Student: How does a helical binder grip a site where exposed greasy side chains sit among charged ones and bare loop backbone? That is the problem posed by this acyl-CoA thioesterase from an unclassified Pseudomonas.

The target, possibly one domain of the protein, is MNNKTTQVVVGSFELDERQIKRYGVKGAWRSAIQRDCDWRCIDAYGHVNNVIYLDWCQEARSRHFAQVTGHFPGQGGIGLVVRAVEFTYHKPMLLGEQALITTRLKRMGNTSIVQEYAIWNGELCGEGVATCVFYDAQAGTKAAPSQALREAMVAREPLLGSHVYLQ

The starting binder, 87 residues long, is SLEEALEKAIEILRKLEEENGFSEEQRRRIKSFRRQLIDFFEYFKENGTPESEEKARILLRMFRRFVKRFDDPEVKEELKELQKAVN

In silico complex, binder last:
Amino acid sequence: MNNKTTQVVVGSFELDERQIKRYGVKGAWRSAIQRDCDWRCIDAYGHVNNVIYLDWCQEARSRHFAQVTGHFPGQGGIGLVVRAVEFTYHKPMLLGEQALITTRLKRMGNTSIVQEYAIWNGELCGEGVATCVFYDAQAGTKAAPSQALREAMVAREPLLGSHVYLQ
Amino acid sequence: SLEEALEKAIEILRKLEEENGFSEEQRRRIKSFRRQLIDFFEYFKENGTPESEEKARILLRMFRRFVKRFDDPEVKEELKELQKAVN
Repeated sequence: MNNKTTQVVVGSFELDERQIKRYGVKGAWRSAIQRDCDWRCIDAYGHVNNVIYLDWCQEARSRHFAQVTGHFPGQGGIGLVVRAVEFTYHKPMLLGEQALITTRLKRMGNTSIVQEYAIWNGELCGEGVATCVFYDAQAGTKAAPSQALREAMVAREPLLGSHVYLQ
Repeated sequence: SLEEALEKAIEILRKLEEENGFSEEQRRRIKSFRRQLIDFFEYFKENGTPESEEKARILLRMFRRFVKRFDDPEVKEELKELQKAVN
């Protein structure tokens, strides 16, 4: 088994006041990841490709899920598949910049969730929502999560059941 | 050559990083930009395809725009030399 410190470095973290100030975060968010705008992300126009924003959001969701449940989506039998995504691009990002990607649950349904995202770099750079459906990979069908899983997912959510976009 | 231009750009950023008078945020941006160019340069040396050459040109244009924001006399002179290497 590797050094325990390698566990701590992977992924999602709880947002603190320094990060809120540095990245210009507005609104009620708790979970975030940080990403560098590397050269692979740069499109022909010299900006981070818009698909990369969505990739970052998916990573933020997956890592947050792992943090609160102890397993990545799909491990342990039940996962989330994306049904729909809506995203608004506010500002381009450039080589060598750093992005903070925040995520939170907007709604928890019987077999689905609505996840919100925002991307920050001193100001709001993008924002969106994804509708995800719980999926039992072994059965190959939609599934309702257990009560324990529901409770784990909502326990730390700042504004579950309602959504107010403050920016 | 594009290889020579990339190498020069990386060196310009190293020198710029060593200068006084920049905010902590400016220094972080310079360091991060340089790290990305170094990573690309290592890839470029091993992958000389038309696609990587086009990416190099894009990154060099971003580099020129980035460093011009600092309005540094020494950088302006070195950009002239870099342009000669690209042409």

Tutor: It has to cover the greasy parts without stranding polar groups. Here the binder's second and third helices lie across target Trp39 and Leu95. All the structures and binding effects we discuss are computed, and none is measured.

Student: Take the mutant Phe33Met/Gln36Ser. Binder Phe33 rests on target Leu95, while binder Gln36 touches target Asp38 and Leu95 and hydrogen-bonds to the Trp39 backbone.

Tutor: This pair is predicted to strengthen binding and becomes the incumbent, our best design so far. Met33 still meets target Leu95; Ser36 lets go of it but keeps the other contacts. Binder Arg29 now reaches target Gly96 and the Leu95 backbone, and binder Asp39 hydrogen-bonds to target Trp39. Slimmer side chains may let the helix settle, though neither swap can take the credit alone.

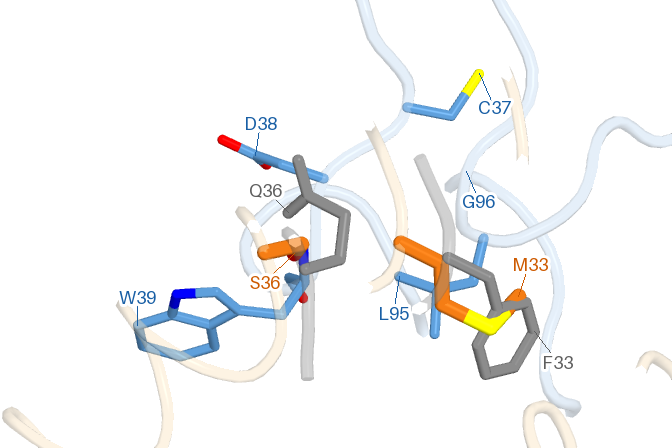
Gln36Ser and Phe33Met near target Asp38, Trp39 and Leu95, with old side chains gray, new ones orange and target residues blue. The close-ups each come from a single predicted structure, whose polar contacts are dashed; the description keeps to bonds found in a majority of the models.

Student: What about Met33Phe/Tyr43Leu? Binder Met33 touches target Leu95, and binder Tyr43 lies against target Trp39.

Tutor: The change is predicted to weaken binding greatly. Phe33 contacts target Leu95 and Gly96, and Leu43 still reaches target Trp39, but the contacts just gained by binder Arg29 and Asp39 vanish. The returning ring may hold the helix away, or leucine may cover tryptophan less well than tyrosine does.

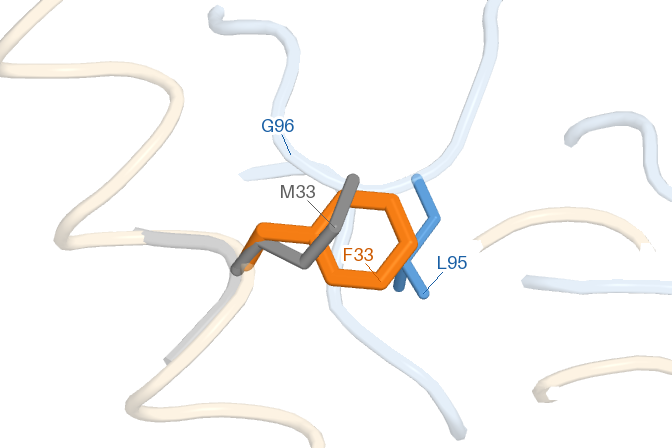
Met33Phe beside target Leu95 and Gly96.

Student: And Phe40Glu/Arg61Ala? Binder Phe40 leans on target Trp39, while binder Arg61 only grazes target Ala44.

Tutor: They are predicted to weaken binding sharply, and the binder has no reliable placement. Putting a carboxylate where a ring covered tryptophan is the likelier cause, although the arginine goes too.

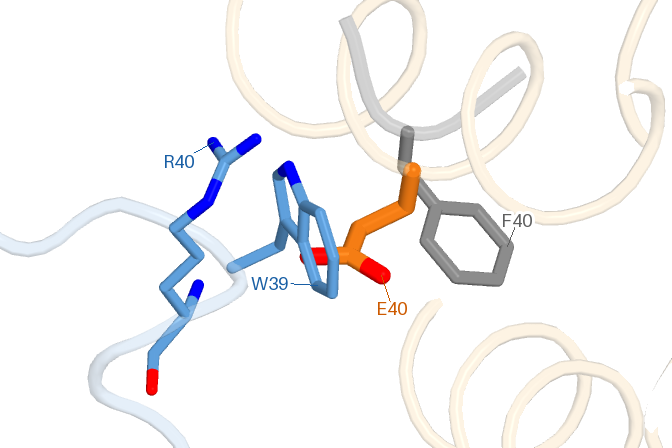
Phe40Glu near target Trp39 and Arg40, with the mutant laid onto the incumbent's pose.

Student: In Arg29Val/Lys55Glu, binder Arg29 starts out salt-bridged to target Glu97, touching Gly96 and hydrogen-bonded to the Leu95 backbone. Binder Lys55 lies along target Trp39 and hydrogen-bonds to the Ile42 backbone.

Tutor: This mutant is predicted to weaken binding severely, leaving its position uncertain. Neither replacement can donate a side-chain hydrogen bond to a backbone carbonyl, so both helices probably lose an anchor.

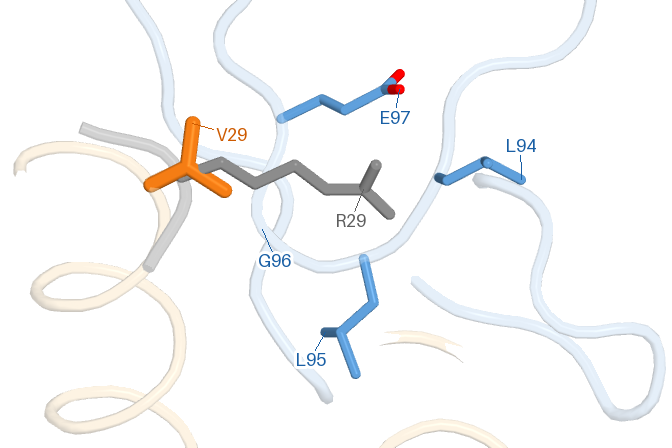
Arg29Val beside target Leu95, Gly96 and Glu97.

Student: Suppose it is Lys55Met/Arg61Ser, changing that same binder lysine by target Trp39 and Ile42, and the arginine that skims target Ala44.

Tutor: That is predicted to weaken binding by a wide margin, with no dependable arrangement of the complex. Methionine resembles lysine's greasy stem but lacks its amino tip, suggesting that the backbone bond matters. Losing binder Arg61 could also contribute.

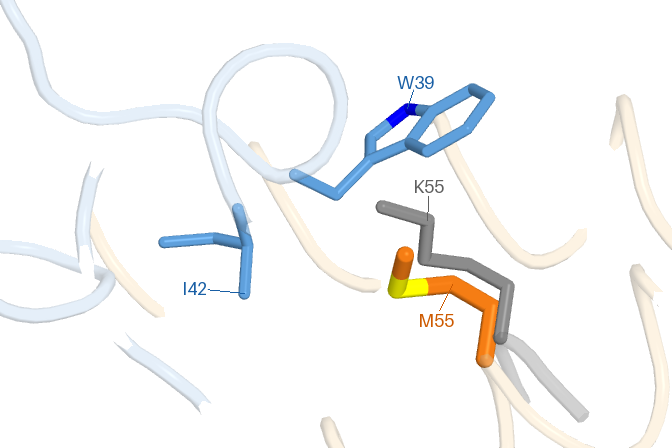
Lys55Met beside target Trp39 and Ile42.

Student: How does Asp39Gln/Lys55Val fare? Binder Asp39 hydrogen-bonds to target Trp39 and pairs with target Arg40, and binder Lys55 spans target Trp39 and Ile42.

Tutor: It is predicted to weaken binding heavily, and the docking is again unresolved. Glutamine gives up the charge that complements target Arg40, while valine lacks lysine's reach and donor. Either could be responsible.

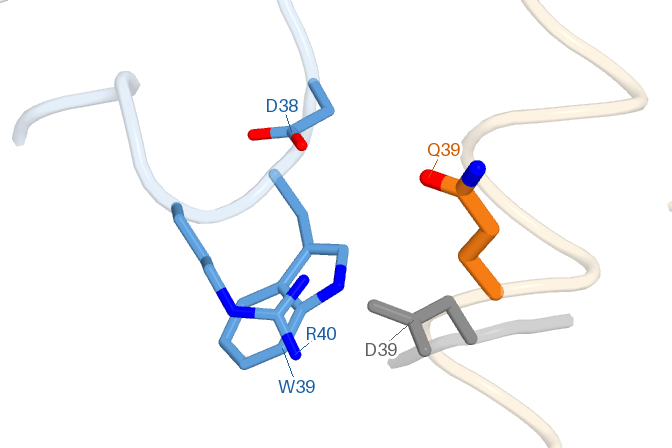
Asp39Gln near target Asp38, Trp39 and Arg40.

Student: Consider Arg28Gln/Met62Leu. Binder Arg28 presses against target Arg22, positive beside positive. Binder Met62 nestles among target Ile42, Gly46, Leu94 and Leu95.

Tutor: The combination is predicted to weaken binding greatly. Gln28 finds no steady partner, and Leu62 keeps only target Gly46 and Leu95. Branched leucine may fit this recess poorly, outweighing any relief of charge repulsion.

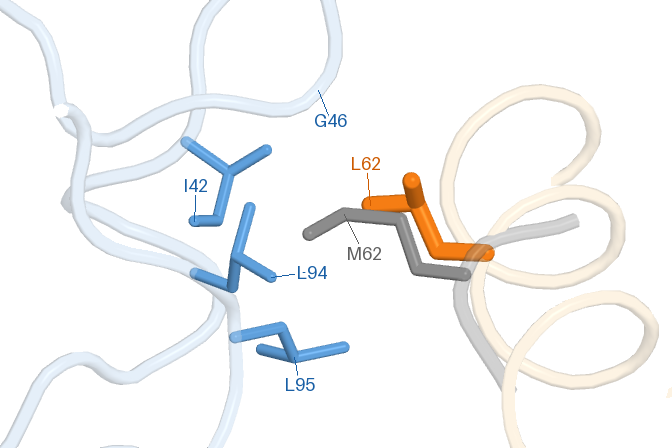
Met62Leu among target Ile42, Gly46, Leu94 and Leu95.

Student: What of Arg29Pro/Met62Arg? Binder Arg29 holds the target stretch from Leu95 to Glu97, and Met62 occupies that recess.

Tutor: These swaps are predicted to weaken binding, though less drastically. Pro29 just brushes target Gly96, and Arg62 touches target Gly46, Leu94 and Leu95. The salt bridge and backbone bond from position 29 are gone, and proline may also distort the helix.

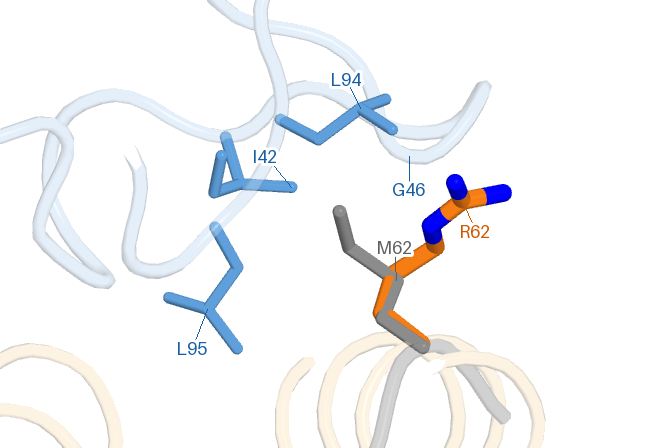
Met62Arg among target Ile42, Gly46, Leu94 and Leu95.

Student: Then Ser36Gln/Leu37Phe? Binder Ser36 meets target Asp38 and the Trp39 backbone, while binder Leu37 hardly reaches target Leu95.

Tutor: This one is predicted to weaken binding. Gln36 keeps serine's contacts, and both new residues touch target Leu95, but binder Arg29 slips off target Gly96. Extra bulk around that leucine may prop the helix away, so added contact need not mean a better fit.

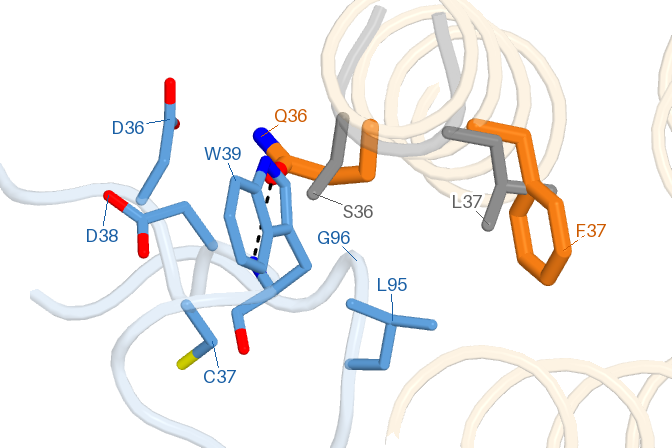
Ser36Gln and Leu37Phe near target Asp38, Trp39, Leu95 and Gly96.

Student: Take Ser36Thr/Asp39Lys. Binder Ser36 bonds to the backbone of target Trp39, and binder Asp39 engages target Trp39 and Arg40.

Tutor: Together they are predicted to weaken binding steeply, with no trustworthy pose. Lysine would put a positive charge by target Arg40, a plausible cause. Threonine's extra methyl might also crowd the site.

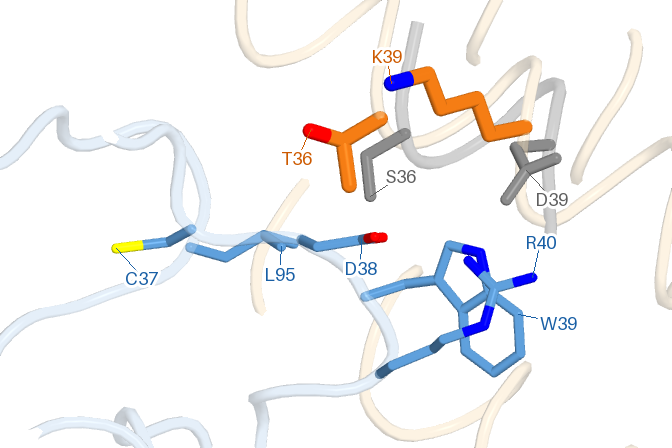
Ser36Thr and Asp39Lys near target Asp38, Trp39 and Arg40.

Student: And Arg28Ser/Arg35Gln? Binder Arg28 sits against target Arg22, and binder Arg35 forms a salt bridge with target Asp36.

Tutor: The mutant is predicted to weaken binding greatly, and where it sits becomes unclear. Removing a repulsion ought to help, so I suspect the lost salt bridge, though serine may also be too short at 28.

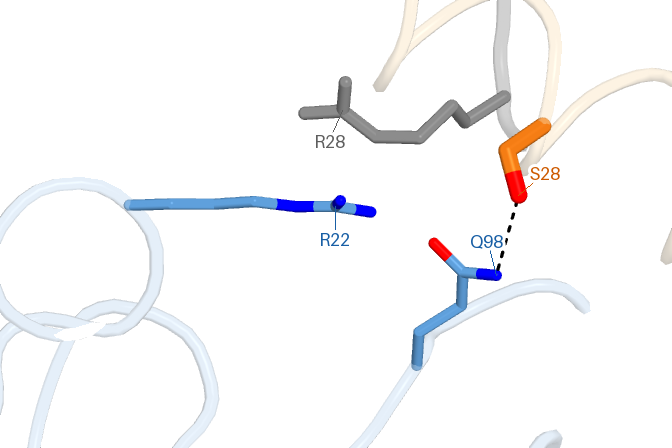
Arg28Ser near target Arg22 and Gln98.

Student: What happens with Arg28Gln/Met62Asn? Again binder Arg28 is beside target Arg22, and Met62 touches target Ile42, Gly46, Leu94 and Leu95.

Tutor: This pairing is predicted to strengthen binding, and it becomes the incumbent. Asn62 touches target Leu95 and hydrogen-bonds to the backbones of Gly46 and Leu95. Gln28 rests on target Gln98, and binder Glu24 forms salt bridges with target Arg18 and Arg22. The Arg28Gln/Met62Leu mutant differs only at 62, so asparagine clearly outdoes leucine there, probably because the recess offers polar backbone as well as grease.

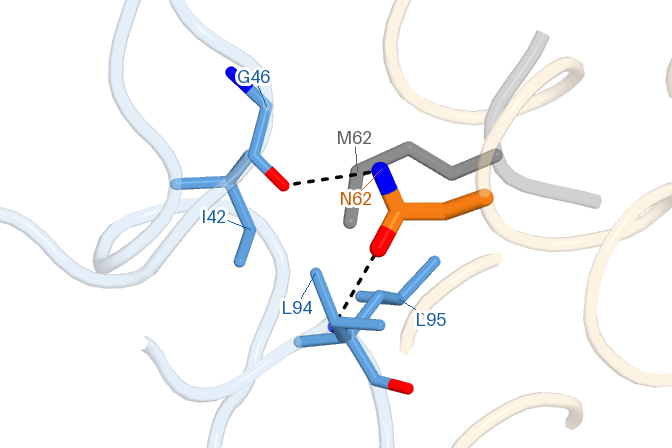
Met62Asn among target Ile42, Gly46, Leu94 and Leu95.

Student: From there, what about Glu25Gln/Asn62Gln? Binder Glu25 grazes target Asn121, and Asn62 has those backbone bonds.

Tutor: They are predicted to leave binding about the same, so the incumbent stays. Gln25 still skims target Asn121. Gln62 touches target Gly46 and Leu95 without the hydrogen bonds, and binder Glu24 loses its salt bridges. The contacts don't explain why this costs so little, but those bonds appear dispensable.

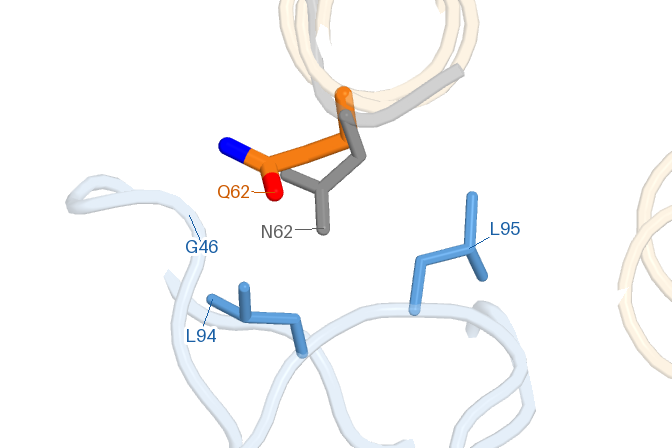
Asn62Gln beside target Gly46, Leu94 and Leu95.

Student: Consider Arg29Phe/Phe40Met. Binder Arg29 ties down target Leu95, Gly96 and Glu97, and binder Phe40 covers target Trp39.

Tutor: That is predicted to weaken binding severely, and no convincing complex emerges. Phenylalanine cannot reproduce arginine's polar bonds, and methionine offers tryptophan no flat face. Either loss may be enough.

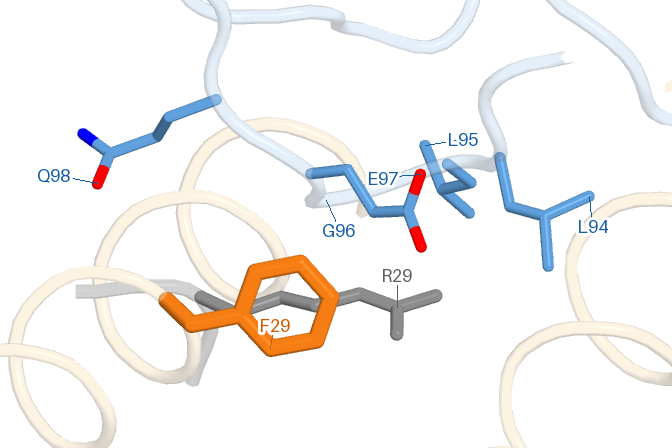
Arg29Phe beside target Leu95, Gly96, Glu97 and Gln98.

Student: How about Gln28Ala/Asn62Trp? Binder Gln28 touches target Gln98, and Asn62 bonds to the backbone at target Gly46 and Leu95.

Tutor: These are predicted to weaken binding sharply, with the binder's orientation in doubt. Tryptophan is probably too large for the recess, and alanine is unlikely to reach target Gln98.

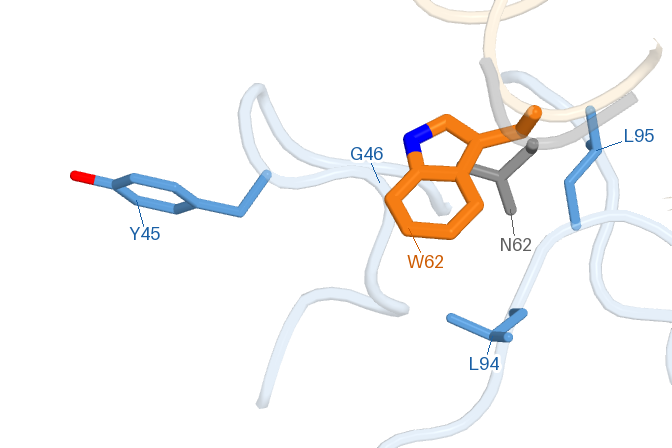
Asn62Trp near target Tyr45, Gly46, Leu94 and Leu95.

Student: And Ile58Val/Asn62Ser? Binder Ile58 rests on target Ala44, and Asn62 bridges target Gly46 and Leu95.

Tutor: The pair is predicted to leave binding essentially unchanged, and the incumbent stands. Val58 still meets target Ala44. Ser62 touches target Leu95 without the backbone bonds, and binder Glu24 sits less snugly against target Arg22. Both swapped positions seem to tolerate a smaller residue of similar character.

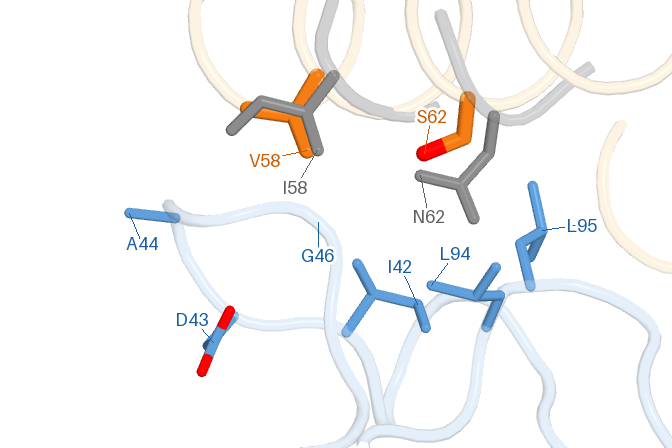
Ile58Val and Asn62Ser near target Ile42, Ala44, Gly46 and Leu95.

Student: Which design comes out best overall?

Tutor: The one carrying Arg28Gln/Phe33Met/Gln36Ser/Met62Asn. Together these are predicted to strengthen binding greatly over the start, with a confidently modelled interface.

Its sequence is SLEEALEKAIEILRKLEEENGFSEEQRQRIKSMRRSLIDFFEYFKENGTPESEEKARILLRNFRRFVKRFDDPEVKEELKELQKAVN

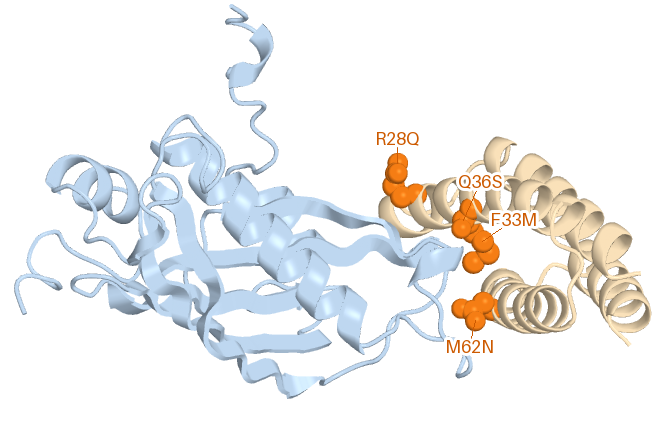
The whole final complex, with the target pale blue, the binder pale orange and side chains that differ from the start as orange spheres.

Student: So what does this target want from a binder?

Tutor: The predictions favor a greasy cover held by polar anchors, though paired swaps make individual roles inferences. Target Trp39 is covered by the binder's aromatic Phe40 and Tyr43, along with Leu59 and the stem of Lys55. Near target Leu95, flexible methionine at binder position 33 and small serine at 36 are favored. At 62, neutral polar residues do well: asparagine, glutamine or serine.

For anchors, the predictions favor binder Arg29 against target Glu97 and the Leu95 backbone, Lys55 at the target Ile42 backbone, Arg35 opposite target Asp36, and Asp39 opposite target Arg40. Glutamine at 28 suits the neighborhood of target Arg22 when paired with a suitable residue at 62.

They argue against stripping those anchors, replacing the rings over target Trp39, adding bulk around target Leu95, or putting leucine, arginine or tryptophan at binder position 62.